Biochemist: An arginine on one of the target's strands is ringed by glutamates and tyrosines from our antibody Fv. The target is a MYM-type domain-containing protein from Haloferacaceae.

Target sequence: MPLSEYTGQSPLGNEDATVVRVVPHRLWQPGQTRTEACTNCGEELVLSEEHLLVVLEERGTRTRRYFSEESCIRAWLGEEKQD

Starting Fv: VH: QVQLPESGPRLVKPSETLSLTCSVSGESINSNNDEWTWIRQHPGKGLEWIGNIDYTGITYYSPSLKTRLTISIDTSKNQFYLRLNSATAADTAVYYCAREREYVTESHPSILIIDVWGQGTTVTVSS VL: DIVMTQSPLSLPVTPGEPASISCRSSQSVVNRDGVTLLDWYLQKPGQSPQLLIYLVSNRFSGVPDRFSGSGSGTYFTLKISRVEAEDVGVYYCMQGLRIPYTFGQGTKVEIK

The two are predicted to dock like this:
Amino acid sequence: MPLSEYTGQSPLGNEDATVVRVVPHRLWQPGQTRTEACTNCGEELVLSEEHLLVVLEERGTRTRRYFSEESCIRAWLGEEKQD
Amino acid sequence: QVQLPESGPRLVKPSETLSLTCSVSGESINSNNDEWTWIRQHPGKGLEWIGNIDYTGITYYSPSLKTRLTISIDTSKNQFYLRLNSATAADTAVYYCAREREYVTESHPSILIIDVWGQGTTVTVSS
Amino acid sequence: DIVMTQSPLSLPVTPGEPASISCRSSQSVVNRDGVTLLDWYLQKPGQSPQLLIYLVSNRFSGVPDRFSGSGSGTYFTLKISRVEAEDVGVYYCMQGLRIPYTFGQGTKVEIK
């Protein structure tokens, strides 16, 4: 499933937010490298290593969320269950 | 050292389309950490954010301009563009391109900050 | 739109003296994660704007430590501990929370 097919969907339980971008992502900054939890499963992500970025829009506000893999995005959107 | 020179016609007649190019140098426009932004400054007045575009072509537009506004990107040329249809005297301004770059905060998810501006180009809309 | 209101709009200063600029937003500029999206720009005479302070209080690379930012909620302050001749120009606050992003009217700082 192309990552662009998630655009226009809303997270489970938040109909006011809309996915506007889904891309492979990494972020490297000297002195500010950090880990974040996957939004769906809580797996620790090293942001300087490749992961998935979802950008949401809600009433003109943009929010960025990180995911370990595409199946986590689908579960978070309510499209399929995690095993 | 990234630079963002703006170019295009300096005089535009009313009802015509205002078209500008931003030529990004010193880095690739094909970056998932950046969004590419247009901002204008009206004569003797403050700054107005127009809109932005990411490398995949996804745009955000100021609601007041969105019906006349198109922002586009060509990653092979390392350029992004502004088109503003049906120009009026109210569109007379200095137009800047800018970079919105992702920054990681110590305790929060990353955010985008406008951190680099072009030198600006004056566009006059007049008969 | 979130309206950003600066005070004063004109600020003549004596070199070596402190300066203070306030910025008030018409509504909160804090996102769901608790980040306050308030930045400060300086436009020196004949130049384009340059980033000075981001996220209320963080100095951008190369910005002297005589510049400091503070504030919370809807009220923010930029301070210059000792104004130098190179600090003249127009200072703008900006909110980056909600599109359209909006700027204050500008505060012109000049040497008297």

Structural biologist: That is Arg62. All structures and binding changes here are computed, not measured. Numbering runs sequentially along each chain, and residues without a chain label are the target's. Each mutant is compared with the parent sequence, the best design so far.

Biochemist: Does heavy-chain N52D/E102A/Y103R with light-chain I99V weaken the interaction?

Structural biologist: Heavy-chain Glu102 pairs with Arg64 and hydrogen-bonds to His25 and Tyr66, heavy-chain Asn52 and Tyr103 graze the target, and light-chain Ile99 holds Gly60. Yes, predicted binding weakens greatly. No reliable pose emerges; losing the glutamate is a plausible cause, though not isolated.

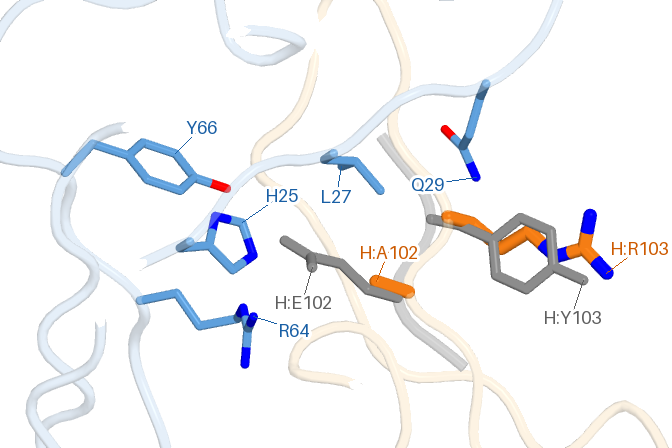
Heavy-chain E102A/Y103R overlaid on the earlier pose near His25, Arg64 and Tyr66, with old side chains gray, new ones orange and target residues blue. Throughout, dashed lines are the polar contacts of just the one model drawn; the text counts only contacts that most of the models share.

Biochemist: Heavy-chain Tyr60 rests on Arg62, and heavy-chain Ser110 hydrogen-bonds to Tyr66. Should Y60D/S110D be avoided?

Structural biologist: Yes, predicted binding drops steeply, leaving no trustworthy pose. Even among arginines, added acids apparently cannot replace those contacts.

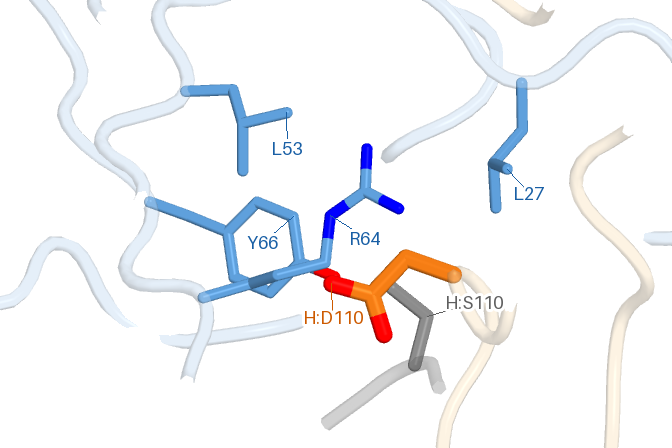
Heavy-chain S110D beside Leu27, Arg64 and Tyr66.

Biochemist: Light-chain Arg32 forms a salt bridge with Glu58. Briefly, what should R32I do?

Structural biologist: It is expected to enhance binding, and joins the parent sequence. The isoleucine only brushes Thr63 and Arg65, so removing a positive charge near this arginine-rich face may outweigh the lost bridge.

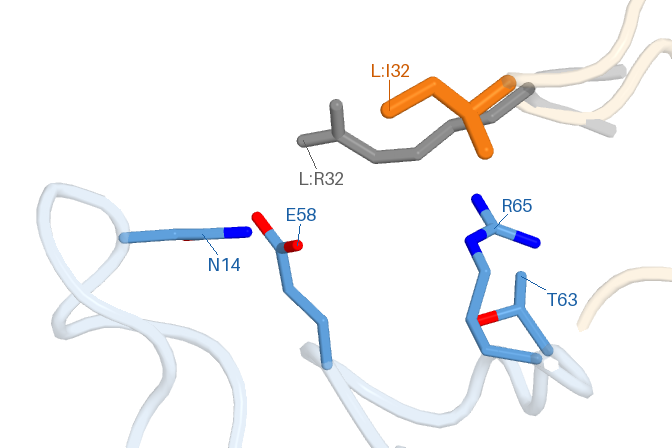
Light-chain R32I near Glu58, Thr63 and Arg65.

Biochemist: What affinity change is expected for heavy-chain N33V/E106L?

Structural biologist: Heavy-chain Asn33 hydrogen-bonds to His25 and the Arg26 backbone, while heavy-chain Glu106 skims Arg34. The prediction is a decrease. Valine meets Leu27 but cannot make those bonds, and leucine gains nothing while removing a potentially helpful negative charge.

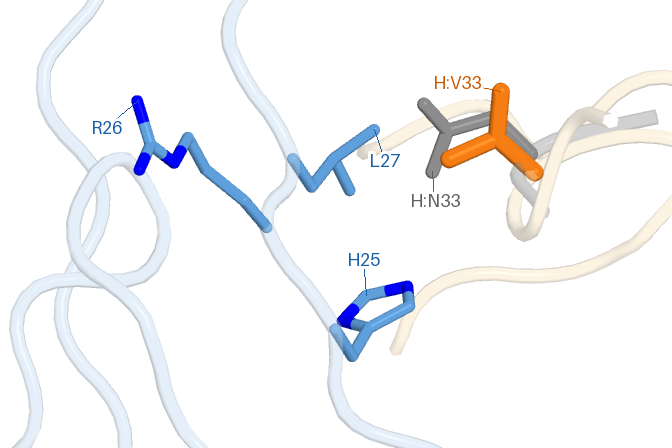
Heavy-chain N33V beside His25, Arg26 and Leu27.

Biochemist: Does heavy-chain N32K/N33E/S110G with light-chain Y101W weaken the interaction?

Structural biologist: The asparagines hydrogen-bond along Pro24 to Arg26, the serine to Arg64 and Tyr66, and the tyrosine to Arg62. Yes, modelled binding weakens. The pose shifts: lysine reaches Arg34, glutamate Arg64, glycine Arg26 and Trp28, and tryptophan Pro30. These apparently compensate poorly for the original network.

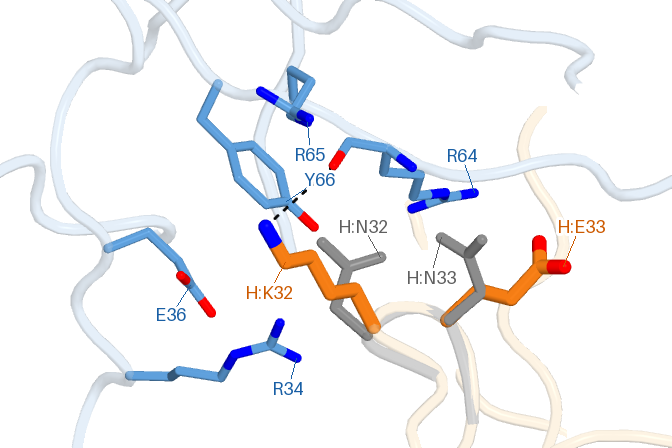
Heavy-chain N32K/N33E near Arg34 and Arg64, with the old binder overlaid on the new pose.

Biochemist: Should heavy-chain I58T/Y60F/Y103I/V104A be avoided?

Structural biologist: In that order, the old residues touch Arg21, Glu57 and Arg62, Gln29 faintly, and Leu27 and Arg34. No, predicted binding rises, and all are carried forward. Phenylalanine adds packing on Val20 and the alanine backbone bonds to Gln29, while threonine and isoleucine make only glancing contact. The fit may be better, but no single change earns the credit.

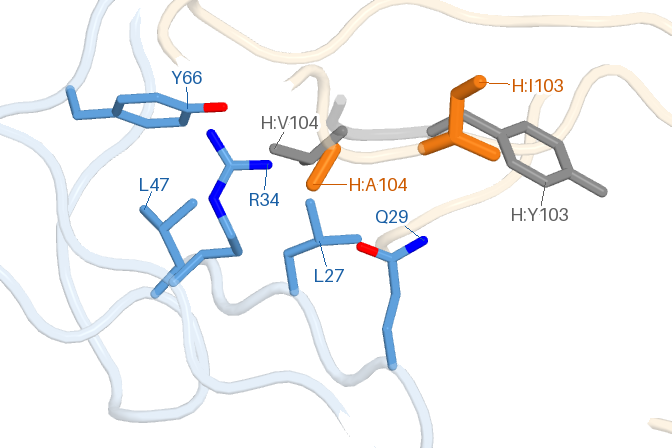
Heavy-chain V104A/Y103I near Leu27, Gln29 and Arg34.

Biochemist: Heavy-chain Tyr55 grazes Arg21, Val23 and Pro24, and heavy-chain Ser110 bonds to Arg64 and Tyr66. In short, what about Y55R/S110R?

Structural biologist: It is expected to diminish binding sharply. Heavy-chain Arg110 pairs with Glu36 but sits close to Arg65, and heavy-chain Arg55 scarcely reaches Pro24. Charge repulsion probably contributes.

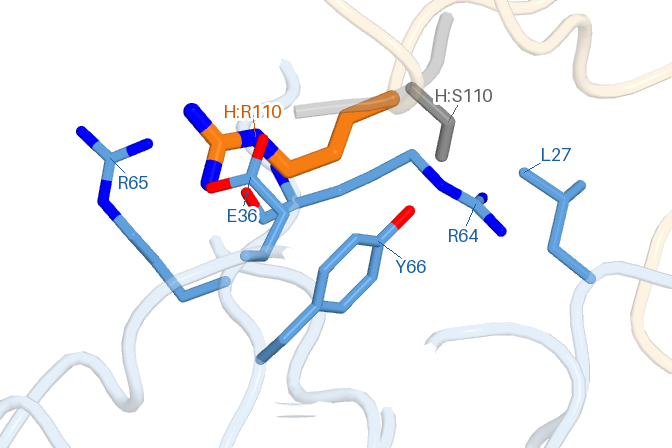
Heavy-chain S110R among Glu36, Arg64, Arg65 and Tyr66.

Biochemist: Heavy-chain Glu102 engages His25, Leu27 and Arg64. What affinity change is expected for E102V alone?

Structural biologist: A large predicted decrease, with no dependable pose. Valine offers neither the salt bridge to Arg64 nor the hydrogen bond to His25, which likely anchor this loop.

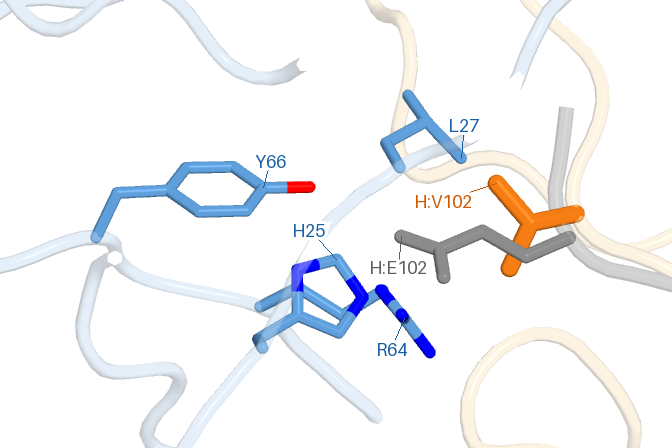
Heavy-chain E102V beside His25, Leu27 and Arg64.

Biochemist: Heavy-chain Ala104 contacts Gln29 and Arg34. Does reverting it with A104V weaken the interaction?

Structural biologist: No, the modelled interaction is essentially unaffected, so alanine stays. Valine trades the backbone hydrogen bond for packing on Leu27 and Gln29; either small side chain seems to fit.

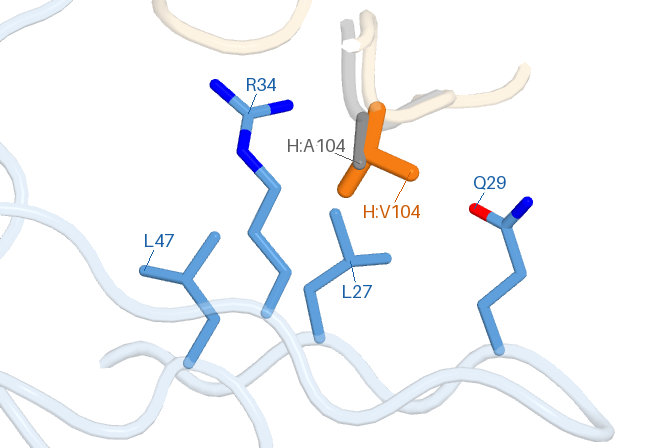
Heavy-chain A104V near Leu27, Gln29 and Arg34.

Biochemist: Should heavy-chain N33P/F60W/A104R/S110T be avoided?

Structural biologist: The asparagine bonds to Arg26, the phenylalanine covers Val20, Glu57 and Arg62, the alanine meets Gln29 and Arg34, and the serine holds Arg64 and Tyr66. Yes, computed binding falls drastically. Without a credible pose, proline's rigidity, added bulk and positive charge all remain suspects.

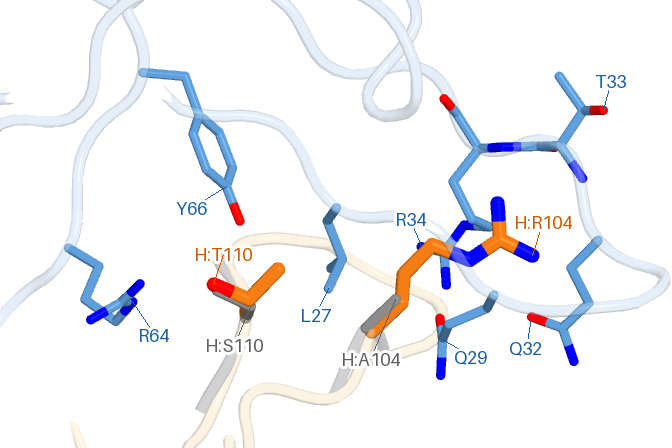
Heavy-chain A104R/S110T overlaid on the earlier pose near Gln29, Arg34, Arg64 and Tyr66.

Biochemist: What is the short answer for heavy-chain N32S/F60Y/I103F/H108N?

Structural biologist: The asparagine hydrogen-bonds to Arg21 and Pro24, the phenylalanine lies against Val20, Glu57 and Arg62, and the other residues are peripheral. Binding is expected to diminish. Serine makes only fleeting contacts, tyrosine leaves Val20, and heavy-chain Ser110 releases Arg64; any of these could contribute.

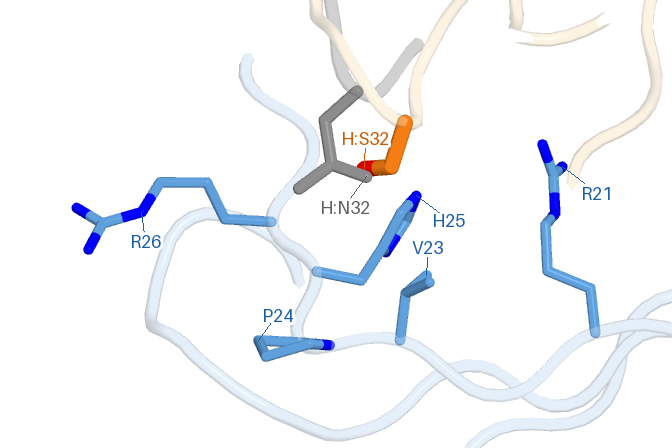
Heavy-chain N32S near Arg21, Pro24 and His25.

Biochemist: What affinity change is expected for heavy-chain S110E with light-chain I99V?

Structural biologist: The serine bonds to Arg64 and Tyr66, and the isoleucine holds Gly60 by packing and a backbone bond. The prediction is a steep decrease, with no convincing pose. Glutamate may be too long here, but the valine could share the blame.

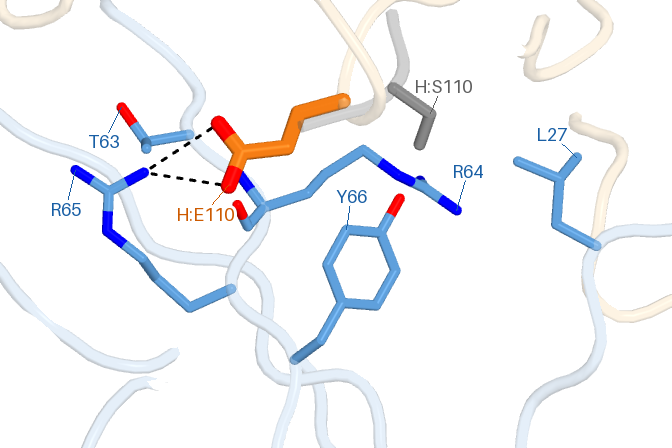
Heavy-chain S110E near Arg64, Arg65 and Tyr66.

Biochemist: Heavy-chain Ser107 lightly touches Arg34 and Glu36. Does S107T weaken the interaction?

Structural biologist: No, predicted binding is about the same, and serine stays. Threonine still just brushes Arg34, so the extra methyl probably has little to do, although heavy-chain His108 gains a backbone bond there.

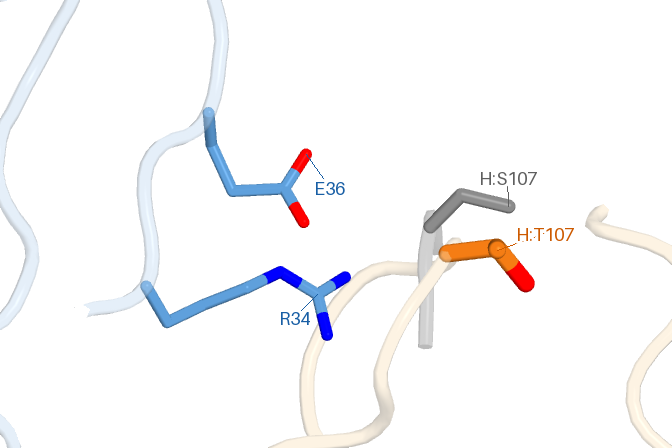
Heavy-chain S107T near Arg34 and Glu36.

Biochemist: Heavy-chain Glu35 forms a salt bridge with Arg62, and heavy-chain His108 skims Arg34 and Glu36. Should E35Q/H108F be avoided?

Structural biologist: Yes, modelled binding drops heavily. Glutamine keeps no steady contact, and heavy-chain Pro109 leaves Tyr66, although the phenylalanine backbone bonds to Arg34. The lost charge pair is the likelier cause, but is not isolated.

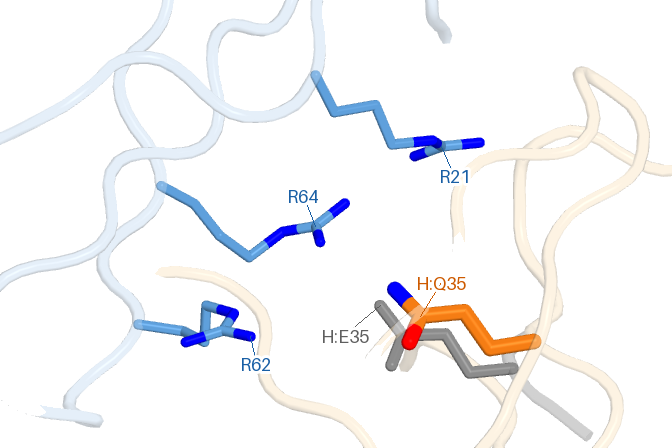
Heavy-chain E35Q near Arg21, Arg62 and Arg64.

Biochemist: Briefly, what should heavy-chain N32M with light-chain L97W do?

Structural biologist: The asparagine bonds to Arg21 and Pro24, and the leucine hardly reaches Gly60 to Arg62. The pair is expected to enhance binding, and enters the parent sequence. Methionine settles on His25 and Arg26, tryptophan on Thr61, and light-chain Ile32 on Thr63. Added packing plausibly outweighs the lost contacts, including those of heavy-chain Ala104.

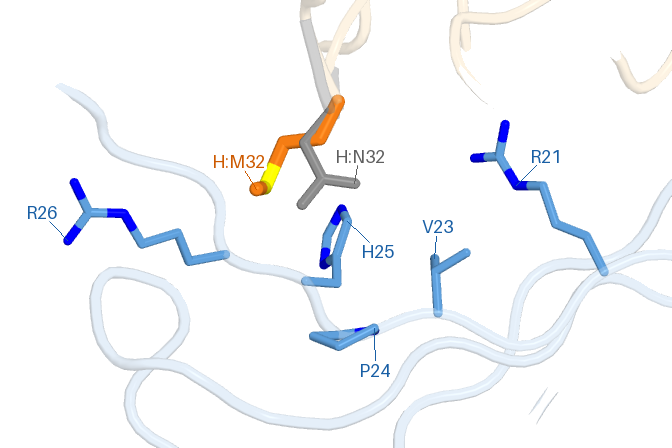
Heavy-chain N32M beside Pro24, His25 and Arg26.

Biochemist: Heavy-chain Phe60 covers Val20, Glu57 and Arg62. What affinity change is expected for F60Y alone?

Structural biologist: None to speak of in the prediction, so phenylalanine stays. Tyrosine hydrogen-bonds to the Gly60 and Thr61 backbones, but heavy-chain Glu100 and light-chain Tyr101 lose their bonds to Arg62. Gains and losses seem to cancel.

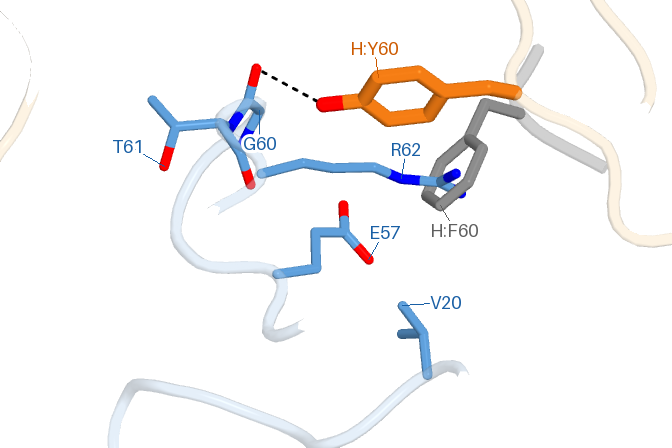
Heavy-chain F60Y near Val20, Gly60, Thr61 and Arg62.

Biochemist: Does heavy-chain Y55G/T58Y/P109R with light-chain Y101F weaken the interaction?

Structural biologist: Heavy-chain Tyr55 and Thr58 graze the stretch from Val20 to Pro24, the proline rests on Arg64 and Tyr66, and light-chain Tyr101 hydrogen-bonds to Arg62. Yes, predicted binding weakens. Glycine loses contact, the new tyrosine meets Val20, and arginine pairs with Glu36 but approaches Arg65. That repulsion may hurt, as may phenylalanine's inability to hydrogen-bond to Arg62.

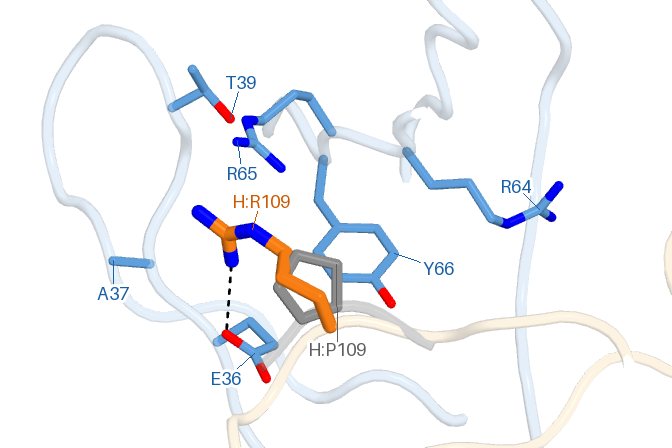
Heavy-chain P109R near Glu36, Arg65 and Tyr66.

Biochemist: Heavy-chain His108 only skirts Arg34 and Glu36. Should H108N be avoided?

Structural biologist: Not necessarily; it is predicted to be neutral, and histidine stays. Asparagine merely brushes Glu36, suggesting that neither side chain contributes much.

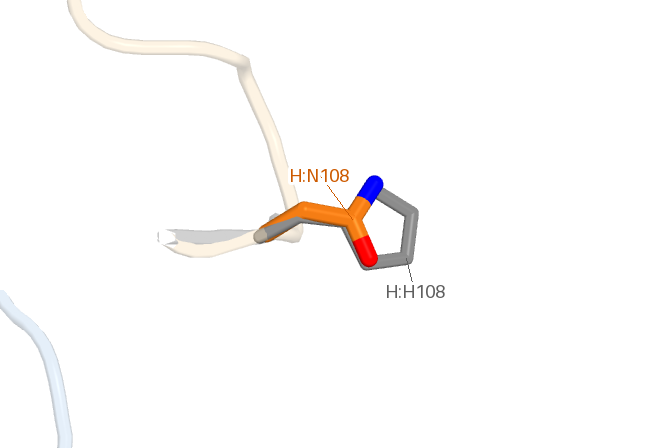
Heavy-chain H108N, with no target residue close enough to be drawn.

Biochemist: Which design comes out best?

Structural biologist: The one carrying heavy-chain N32M/I58T/Y60F/Y103I/V104A and light-chain R32I/L97W. It is predicted to bind far better than the start, with a confidently modelled interface.

Final Fv: VH: QVQLPESGPRLVKPSETLSLTCSVSGESINSMNDEWTWIRQHPGKGLEWIGNIDYTGTTFYSPSLKTRLTISIDTSKNQFYLRLNSATAADTAVYYCAREREIATESHPSILIIDVWGQGTTVTVSS VL: DIVMTQSPLSLPVTPGEPASISCRSSQSVVNIDGVTLLDWYLQKPGQSPQLLIYLVSNRFSGVPDRFSGSGSGTYFTLKISRVEAEDVGVYYCMQGWRIPYTFGQGTKVEIK

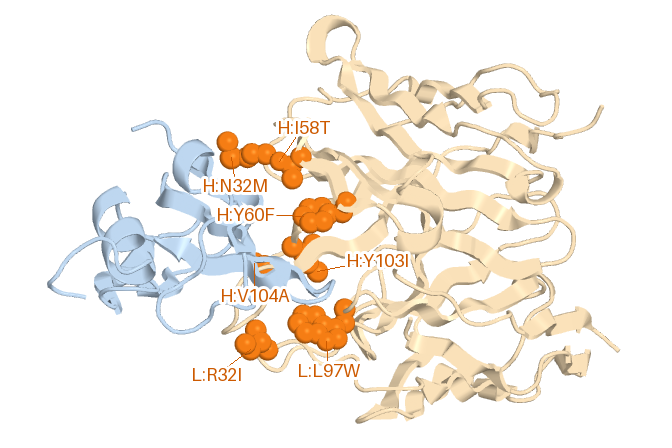
The final complex, with the target pale blue, the binder pale orange and side chains that differ from the start as orange spheres.

Biochemist: So what does this target want?

Structural biologist: The predictions favor acids placed against its arginines: heavy-chain Glu102 at Arg64 and His25, the clearest case, then heavy-chain Glu35 and Glu100 at Arg62, heavy-chain Asp54 at Arg21 and light-chain Asp33 at Arg65. Around Arg62 they favor phenylalanine or tyrosine at heavy-chain 60 and the hydroxyl of light-chain Tyr101, with light-chain Ile99 holding Gly60.

They also favor small hydrogen-bonding residues at heavy-chain Asn33 and Ser110; every replacement fared worse, though always alongside other changes. Nonpolar side chains appear to suit the edges, at heavy-chain 32 and light-chain 32 and 97, while heavy-chain 104, 107 and 108 tolerate modest swaps. The predictions argue against removing the anchoring acids, crowding heavy-chain 110, or placing positive charge near Arg65, even when it gains a salt bridge.